# Substitutions in a minibinder against a Thiotrichales rubredoxin

A methionine was the landmark of this site on rubredoxin from Thiotrichales. It lay in a loop of the target, offering a flexible, greasy side chain around which two helices of a 79-residue minibinder gathered. All structures and changes in binding described here came from computational prediction, and none was observed in an experiment.

The target, possibly one domain of the protein: MRQQEPCERVSELVRCFQHIYQTRMQDMPMVNPALSVDVIGFRTWQQRCVGILITPWFMNLIVLFEQPTEKVSLPHADEKYHYQFPSGHYEFLVCHEESLGLYHSCSLFSPMFDFNSQELAQQTAQHILTLLWQAPEKQIKPKDNEKKTLSRRELLRGKFSAGSS

The starting binder: RRWRREEIEEILEDIFERLDEDLDSEPVKELREAFDELFDEKDGDEVSPPEIVEVLLKYQGNFKNGPDMFQLLLQYYFQ

The two are predicted to dock like this:
């Protein structure tokens, strides 16, 4: 019970994006109505709360701070932050929502039309998180040359590594 | 809310600059042409957020940062 504070900010994240869905996104053509707002695999790591946010229009890696951020102004959209996860180095956008404050986000899928069920989106997110926390030597890539053309987040998605044949 | 052609041009330039996209690249030129065609087909001179998203859905795969384009659009320009 005493280690719930990072989990409480996850509840803020869910409420934030449920509100966005209800107020701004309901009728957008990028919305997949088979999906709902959900969070997968959030855990404390280096005094951050890290996991995946699923919405009807995106799936993103999210980093929440355990403490409110010290930034007093809205971040610029081109402001970026870099994290060294066990699987490698990842670039995140610095983001802000009024109901949530500052957070970091790395886009994995947008739109979400490849997911015909919430269960598929959840399973895909779990698979991605397994890769995120796994050292690179345990991940055997099908083609070494593809590393020259793909970002680390594209490799996590597996779409470009698996889809060529 | 609805946007005029010049507002879309400004939004796209801001997004491309934020993502370090080459404004003279073929994907950028193709996307701008798609919006020009959208406006040429309209009865009025304004487009809605769903119409903007439909164009972006057709072309976002040509950009390495396509998902980021949607994130920026939703976060800073759509209400």
């Amino acid at each position: 019970m005493r280690q719930q504070e990072p989990c409480e900010r996850v509840s803020e994240l869910v409420r934030c994006f449920q509100h966005i869905y209800q107020t701004r996104m309901q009728d957008m053509p990028m919305v997949n109505p088979a999906l709902s707002v959900d969070v997968i695999g959030f855990r404390t790591w280096q005094q951050r709360c890290v996991g995946i946010l699923i919405t009807p229009w995106f799936m993103n890696l999210i980093v929440l701070f355990e403490q409110p951020t010290e930034k007093v102004s809205l971040p610029h959209a081109d402001e970026k932050y870099h994290y060294q996860f066990p699987s490698g180095h990842y670039e995140f956008l610095v983001c802000h929502e009024e109901s949530l404050g500052l957070y970091h986000s790395c886009s994995l899928f947008s739109p979400m039309f490849d997911f015909n069920s919430q269960e598929l989106a959840q399973q895909t997110a779990q698979h991605i998180l397994t890769l995120l926390w796994q050292a690179p030597e345990k991940q055997i890539k099908p083609k070494d040359n593809e590393k020259k053309t793909l970002s680390r987040r594209e490799l996590l998605r597996g779409k470009f590594s698996a889809g060529s044949s | 809310r609805r946007w005029r052609r010049e507002e879309i041009e400004e939004i796209l330039e801001d997004i491309f600059e934020r993502l370090d996209e080459d404004l003279d690249s073929e994907p950028v030129k193709e996307l701008r042409e798609a919006f020009d065609e959208l406006f040429d087909e309209k009865d009025g001179d304004e487009v809605s957020p769903p119409e903007i998203v439909e164009v972006l859905l057709k072309y976002q795969g040509n950009f390495k940062n396509g998902p980021d384009m949607f994130q920026l659009l939703l976060q800073y320009y759509f209400q």

That methionine, Met30, formed a nonpolar patch with the target's Met25, Met28 and Pro29, covered by binder helices 3 and 4. Helix 4 also crossed target strands bearing Leu93, Cys95 and Ser107. Each step altered the incumbent, the best design up to that point.

## Step 1: Tyr76Asn

Tyr76, in binder helix 4, only grazed the target's Val94. With asparagine there, predicted binding was much weaker. The variant had no reliable pose, and the loss of so marginal a contact did not explain the drop.

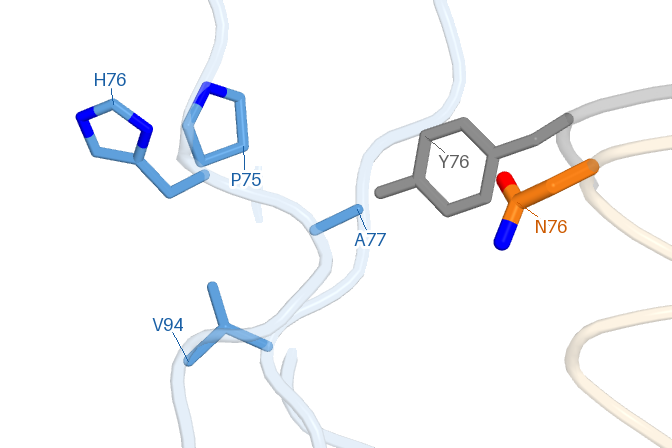
Tyr76Asn beside target His76 and Val94, with the old side chain gray, the new one orange and target residues blue. In every panel, a dashed line is a polar contact in that particular model; only those that persist from model to model count as bonds in the text.

## Step 2: Glu54Trp and Asp68Trp

Glu54 in helix 3 lay against target Pro29. Asp68 in helix 4 touched target Leu93, hydrogen-bonded to Ser107 and formed a salt bridge with Arg153. The two tryptophans left predicted binding far weaker, with no dependable placement. Replacing a small carboxylate that served two polar partners with a bulky ring was a plausible cause, though neither substitution was tested alone.

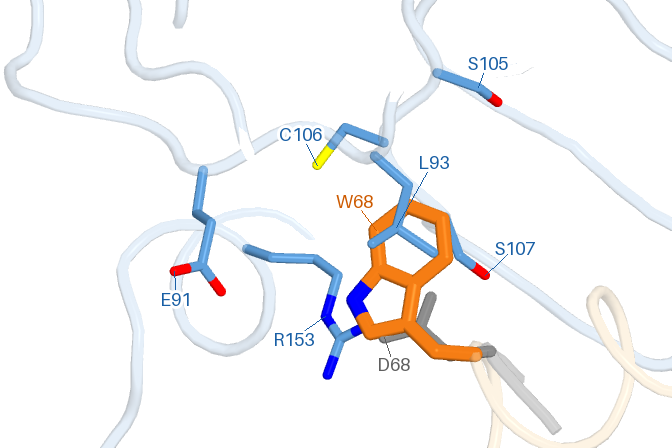
Asp68Trp with target Leu93, Ser107 and Arg153.

## Step 3: Arg18Glu and Pro49Ala

Arg18 in helix 1 rested on target Ala77, and Pro49 in helix 3 on target Met28. Predicted binding weakened, and the complex could not be modelled with confidence. Either reversing a charge near the target's acidic Asp78 or removing the rigid proline might have contributed.

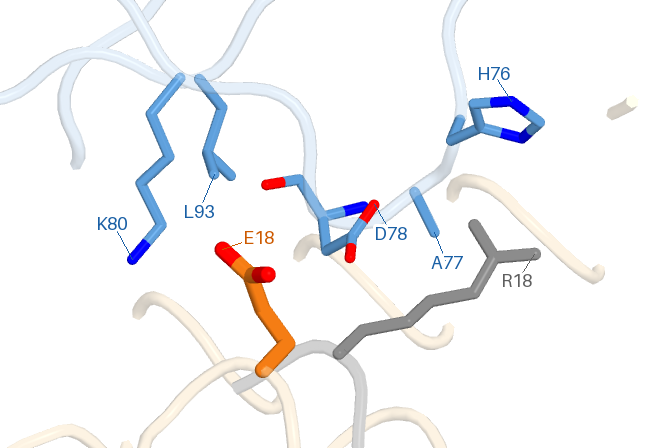
Arg18Glu near target Ala77, Asp78 and Lys80.

## Step 4: Arg18Phe and Leu57Tyr

Along with Arg18, the neighbor of target Ala77, this step changed Leu57 in helix 3, which nestled among target Met30, Pro111 and Phe113. The pair gave weaker predicted binding and an uncertain pose. Tyrosine may have been too large for the nonpolar niche that leucine filled.

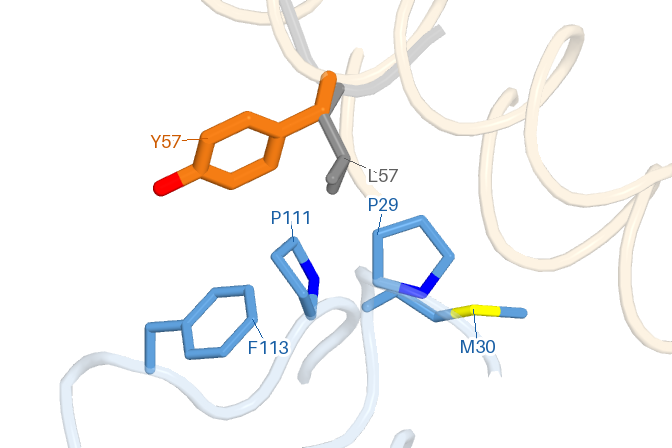
Leu57Tyr among target Pro29, Met30, Pro111 and Phe113.

## Step 5: Arg18Phe and Phe78Leu

The same substitution beside target Ala77 was paired with one in the binder's terminal loop, where Phe78 touched target Met28 and made a backbone hydrogen bond to Arg24. Predicted binding was essentially unchanged, and the incumbent stayed.

Phe18 lay along target Asp78, Glu79, Lys80 and Leu93, with a backbone hydrogen bond to Lys80. The binder's Leu78 packed against target Ile20 and Arg24 and kept its backbone bond, which needs no particular side chain. Phenylalanine could evidently be accommodated at 18, which shifted suspicion for step 4 toward Leu57Tyr.

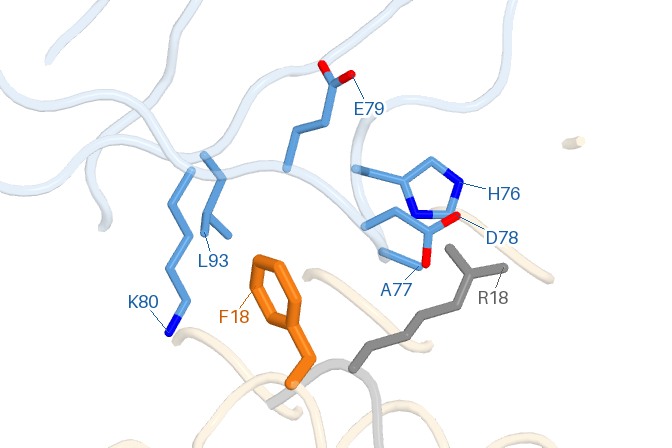
Arg18Phe alongside target Asp78, Glu79, Lys80 and Leu93.

## Step 6: Pro49Ile, Leu57Phe, Gln75Ile and Gln79Tyr

Pro49 had covered target Met28, and Leu57 the Met30 niche. Gln75 in helix 4 lay on target Cys95 and hydrogen-bonded to the His96 backbone, while terminal Gln79 brushed target Arg24. Together the substitutions weakened predicted binding and left the pose unresolved. An aromatic at 57 again accompanied a loss, but the blame could not be apportioned.

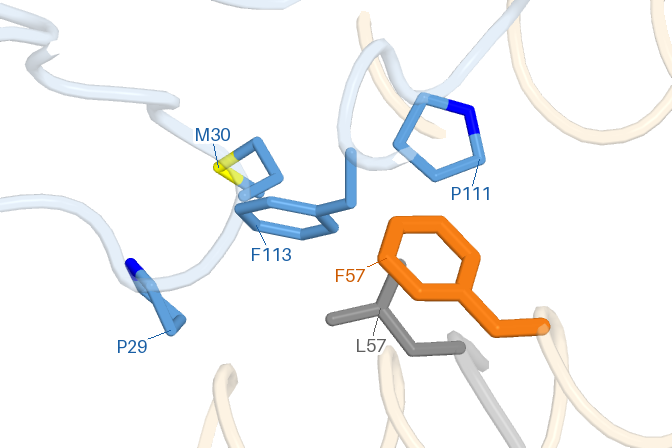
Leu57Phe with target Met30, Pro111 and Phe113.

## Step 7: Leu74Phe, Gln75Arg, Phe78Tyr and Gln79Glu

Leu74 in helix 4 sat on target Met25 and Met30. Gln75 met target Cys95 and His96, Phe78 met Arg24 and Met28, and Gln79 skimmed Arg24. Weaker predicted binding followed. With no trustworthy pose and so much of the binder's end altered at once, the cause remained open.

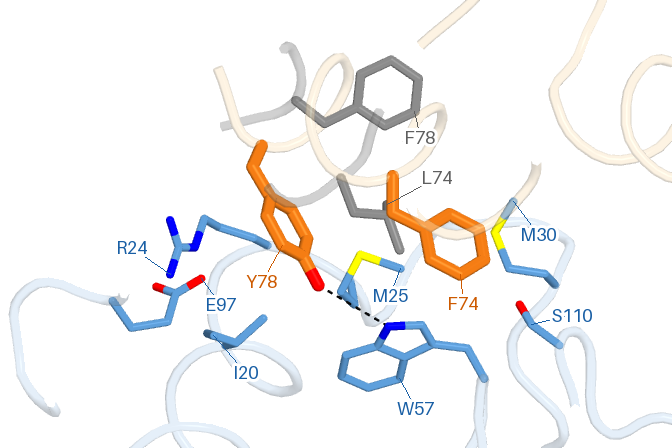
Phe78Tyr and Leu74Phe near target Arg24, Met25, Met30 and Trp57.

## Step 8: Leu74Trp and Gln75Asn

Here the substitutions were confined to Leu74, on target Met25 and Met30, and Gln75, on target Cys95 and His96. Predicted binding was stronger, and the variant became the incumbent.

Trp74 kept both methionines and also reached target Met28 and Trp57. Asn75 gave up the His96 hydrogen bond but packed on target Leu93 and Cys95, and the binder's Gln71 and Leu72 settled onto Leu93 too. Methionines mold readily around aromatic rings, so the broad indole probably covered this patch better, although the gain belonged to the pair.

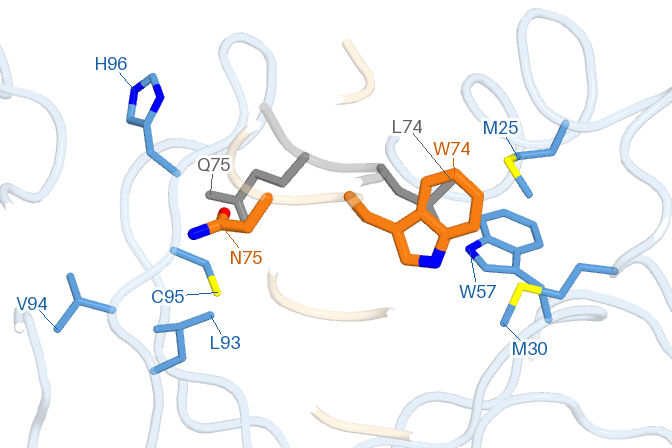
Leu74Trp and Gln75Asn with target Met25, Met30, Trp57, Leu93 and Cys95.

## Step 9: Val28Ala

The binder's Val28, in helix 2, had no persistent contact with the target. Trimming it to alanine made predicted binding much weaker and the pose unreliable. Interface contacts offered no explanation; perhaps the valine supported the binder's own fold.

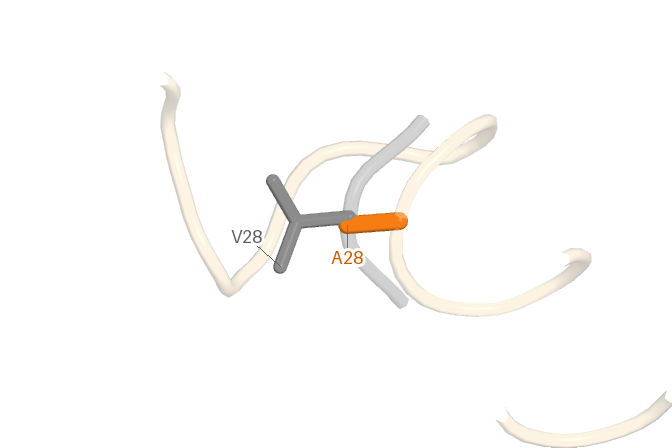
Val28Ala, with no target residue close enough to be drawn.

## Step 10: Asn75Val and Phe78Met

In the incumbent, Asn75 lay on target Leu93 and Cys95, while Phe78 only skirted target Arg24 and Met28. Predicted binding came out far weaker, without a convincing pose. A β-branched valine may have suited helix 4 poorly, but its effect was not separated from that of the methionine.

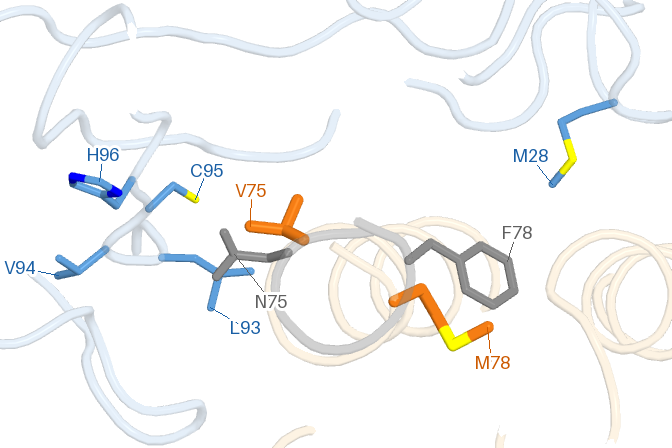
Asn75Val and Phe78Met with target Met28, Leu93 and Cys95.

## Step 11: Glu17Lys, Lys29Glu, Lys42Leu and Tyr76Asn

The binder's Glu17 in helix 1, Lys29 in helix 2 and Lys42 in a loop made no lasting target contacts. Tyr76 lightly touched target His76, Leu93 and Val94. This combination strengthened predicted binding and was carried forward.

The first three positions still had no steady partner, and Asn76 merely brushed target Asp78. Binder Gln71 gained packing on target Cys95 as Asn75 lost it, and Gln71 also lost a hydrogen bond to Ser105. These shifts hardly explained the gain. Tyr76Asn alone had been very costly in step 1, so its effect apparently depended on the surrounding sequence.

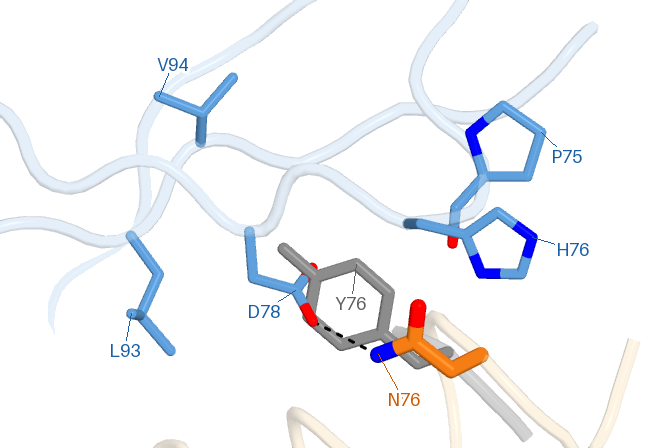
Tyr76Asn near target His76, Asp78, Leu93 and Val94.

## Step 12: Arg18Leu and Gln71Asn

Arg18 now lay against target Asp78 in a salt bridge. Gln71 in helix 4 hydrogen-bonded to target Asn60 and packed on Leu93 and Cys95. With both replaced, predicted binding was much weaker.

Leu18 had only a backbone hydrogen bond to target Lys80. Asn71 bonded to target Asn60 and Ser107 and touched Phe58, but left Leu93 and Cys95, and binder Phe70 came off Met30. The new hydrogen bonds seemingly did not repay the lost packing and salt bridge.

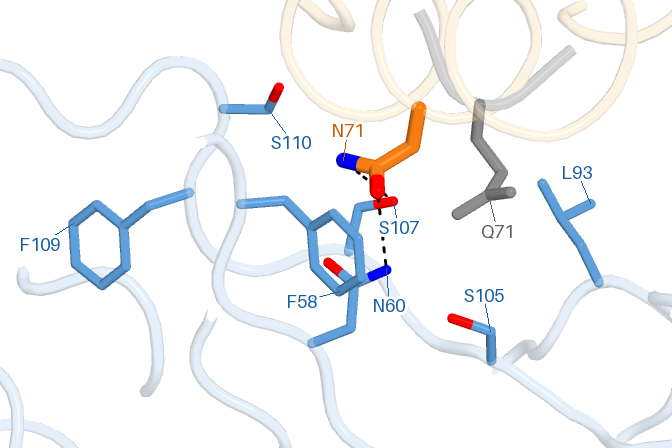
Gln71Asn with target Phe58, Asn60, Leu93 and Ser107.

## Step 13: Gln71Arg

Gln71, between target Asn60, Leu93 and Cys95, was changed on its own to arginine. Predicted binding proved far weaker, and no firm pose emerged. A longer, charged side chain probably fitted badly against this uncharged part of the strands.

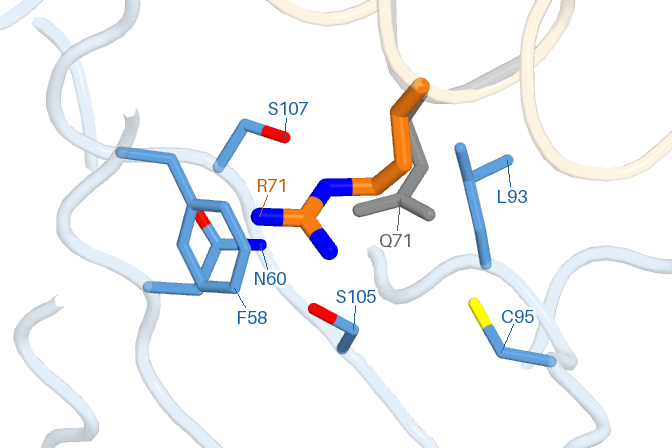
Gln71Arg laid onto the earlier design's pose, with target Asn60, Leu93 and Cys95.

## Step 14: Gln71Val, Leu72Asn, Asn76His and Gln79Glu

Gln71 engaged target Asn60, Leu93 and Cys95, and its neighbor Leu72 lay on target Asp78 and Leu93. Asn76 grazed target Asp78, and Gln79 grazed Arg24 and Glu97. The result was much weaker predicted binding with an ill-defined pose. Valine could not supply glutamine's hydrogen bond, and asparagine offered Leu93 less nonpolar surface than leucine; either might have mattered.

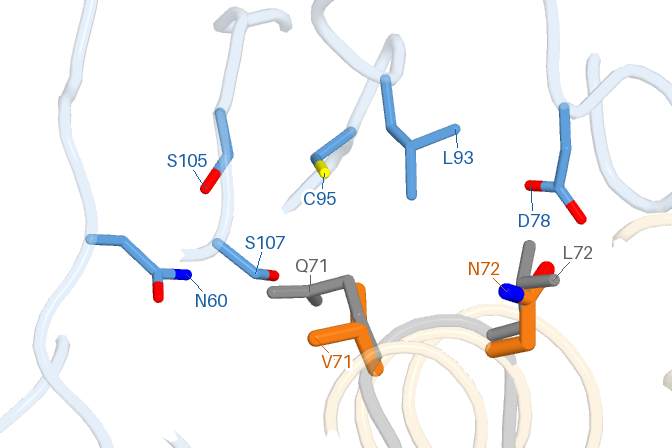
Gln71Val and Leu72Asn laid onto the earlier design's pose, with target Asn60, Asp78, Leu93 and Cys95.

## Step 15: Gln71Asn

This time Gln71, the partner of target Asn60, Leu93 and Cys95, was shortened by one methylene with nothing else changed. That sufficed to make predicted binding far weaker.

Asn71 kept the bond to target Asn60 and added one to Ser107, but again lost Leu93 and Cys95. Binder Arg18 also traded its Asp78 salt bridge for a backbone bond to target Lys80, which paired with binder Asp20. Glutamine seemed to have just the length needed to hydrogen-bond and pack simultaneously.

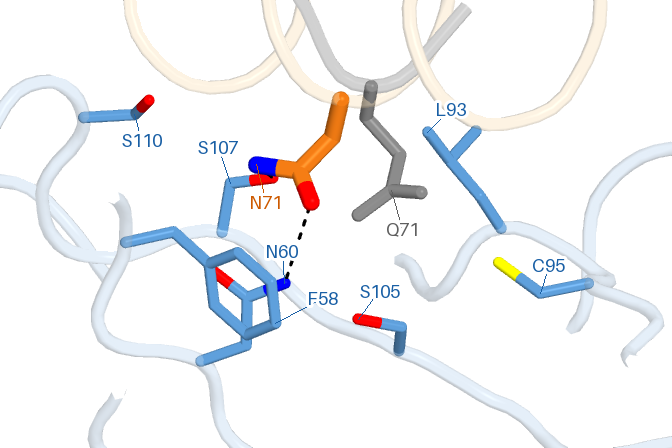
Gln71Asn with target Asn60, Leu93, Cys95 and Ser107.

## Step 16: Asn65Ser

Asn65, in the binder loop before helix 4, hydrogen-bonded to target Arg153. Serine left predicted binding about the same, and the incumbent was retained. Ser65 had no steady target contact, suggesting that the bond was worth little, perhaps because water could readily replace it.

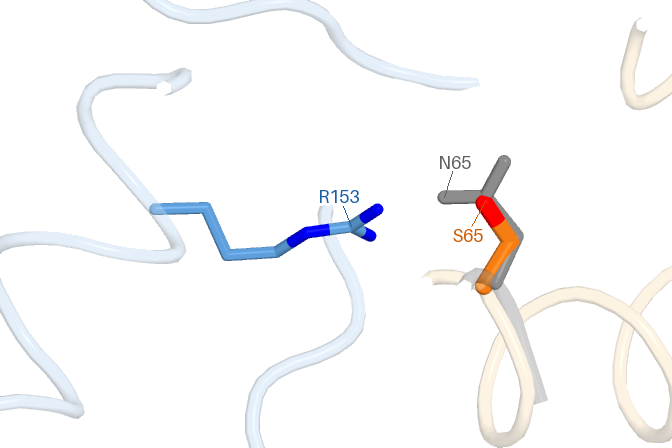
Asn65Ser beside target Arg153.

## Step 17: Ile8Phe

Ile8 in helix 1 had no regular contact with the target. With phenylalanine in its place, predicted binding was much stronger, and the substitution was kept.

Phe8 likewise stayed off the target. However, binder Phe70 gained packing on target Met25 and Trp57, and Arg18 gained a backbone hydrogen bond to Lys80. The effect was presumably indirect, perhaps through helix packing that presented the binding face better.

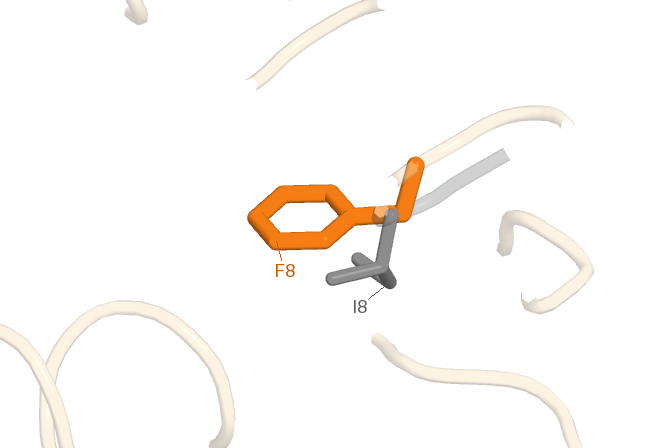
Ile8Phe, with no target residue near enough to be shown.

## The resulting design

The overall best design came from step 17: RRWRREEFEEILEDIFKRLDEDLDSEPVEELREAFDELFDELDGDEVSPPEIVEVLLKYQGNFKNGPDMFQLLWNNYFQ

It carried Ile8Phe, Glu17Lys, Lys29Glu, Lys42Leu, Leu74Trp, Gln75Asn and Tyr76Asn. Its predicted binding was far stronger than that of the start, and its interface was modelled with confidence. Trp74 had shifted to lie against target Ile20, Arg24 and Met25, with a hydrogen bond to Glu97.

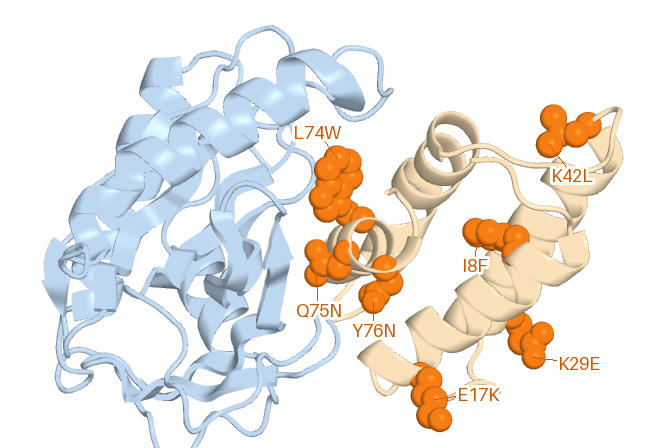
The final complex, with the target pale blue, the binder pale orange and side chains that differ from the start as orange spheres.

## What this target wanted from a binder

The predictions favored nonpolar cover for the target's methionine patch: Pro50, Val53 and Leu57 from binder helix 3, and the aromatic Phe70 and Trp74 from helix 4. Position 57 appeared to suit leucine, since both variants with a ring there lost ground, albeit alongside other substitutions.

Across the target's strands, the clearest preference was glutamine at binder position 71, bonding to Asn60 while packing on Leu93 and Cys95. Shorter asparagine and longer, charged arginine were each strongly disfavored. Beside it, the best design used leucine at 72, a small amide at 75, and a carboxylate at 68 for target Ser107 and Arg153.

Binder positions 18 and 78 finally bonded through their backbones and tolerated at least one pair of replacements, and the hydrogen bond from Asn65 seemed dispensable. Away from the interface, the predictions favored phenylalanine at 8 and argued against shrinking Val28, so side chains with no steady hold on the target deserved as much care as those touching it.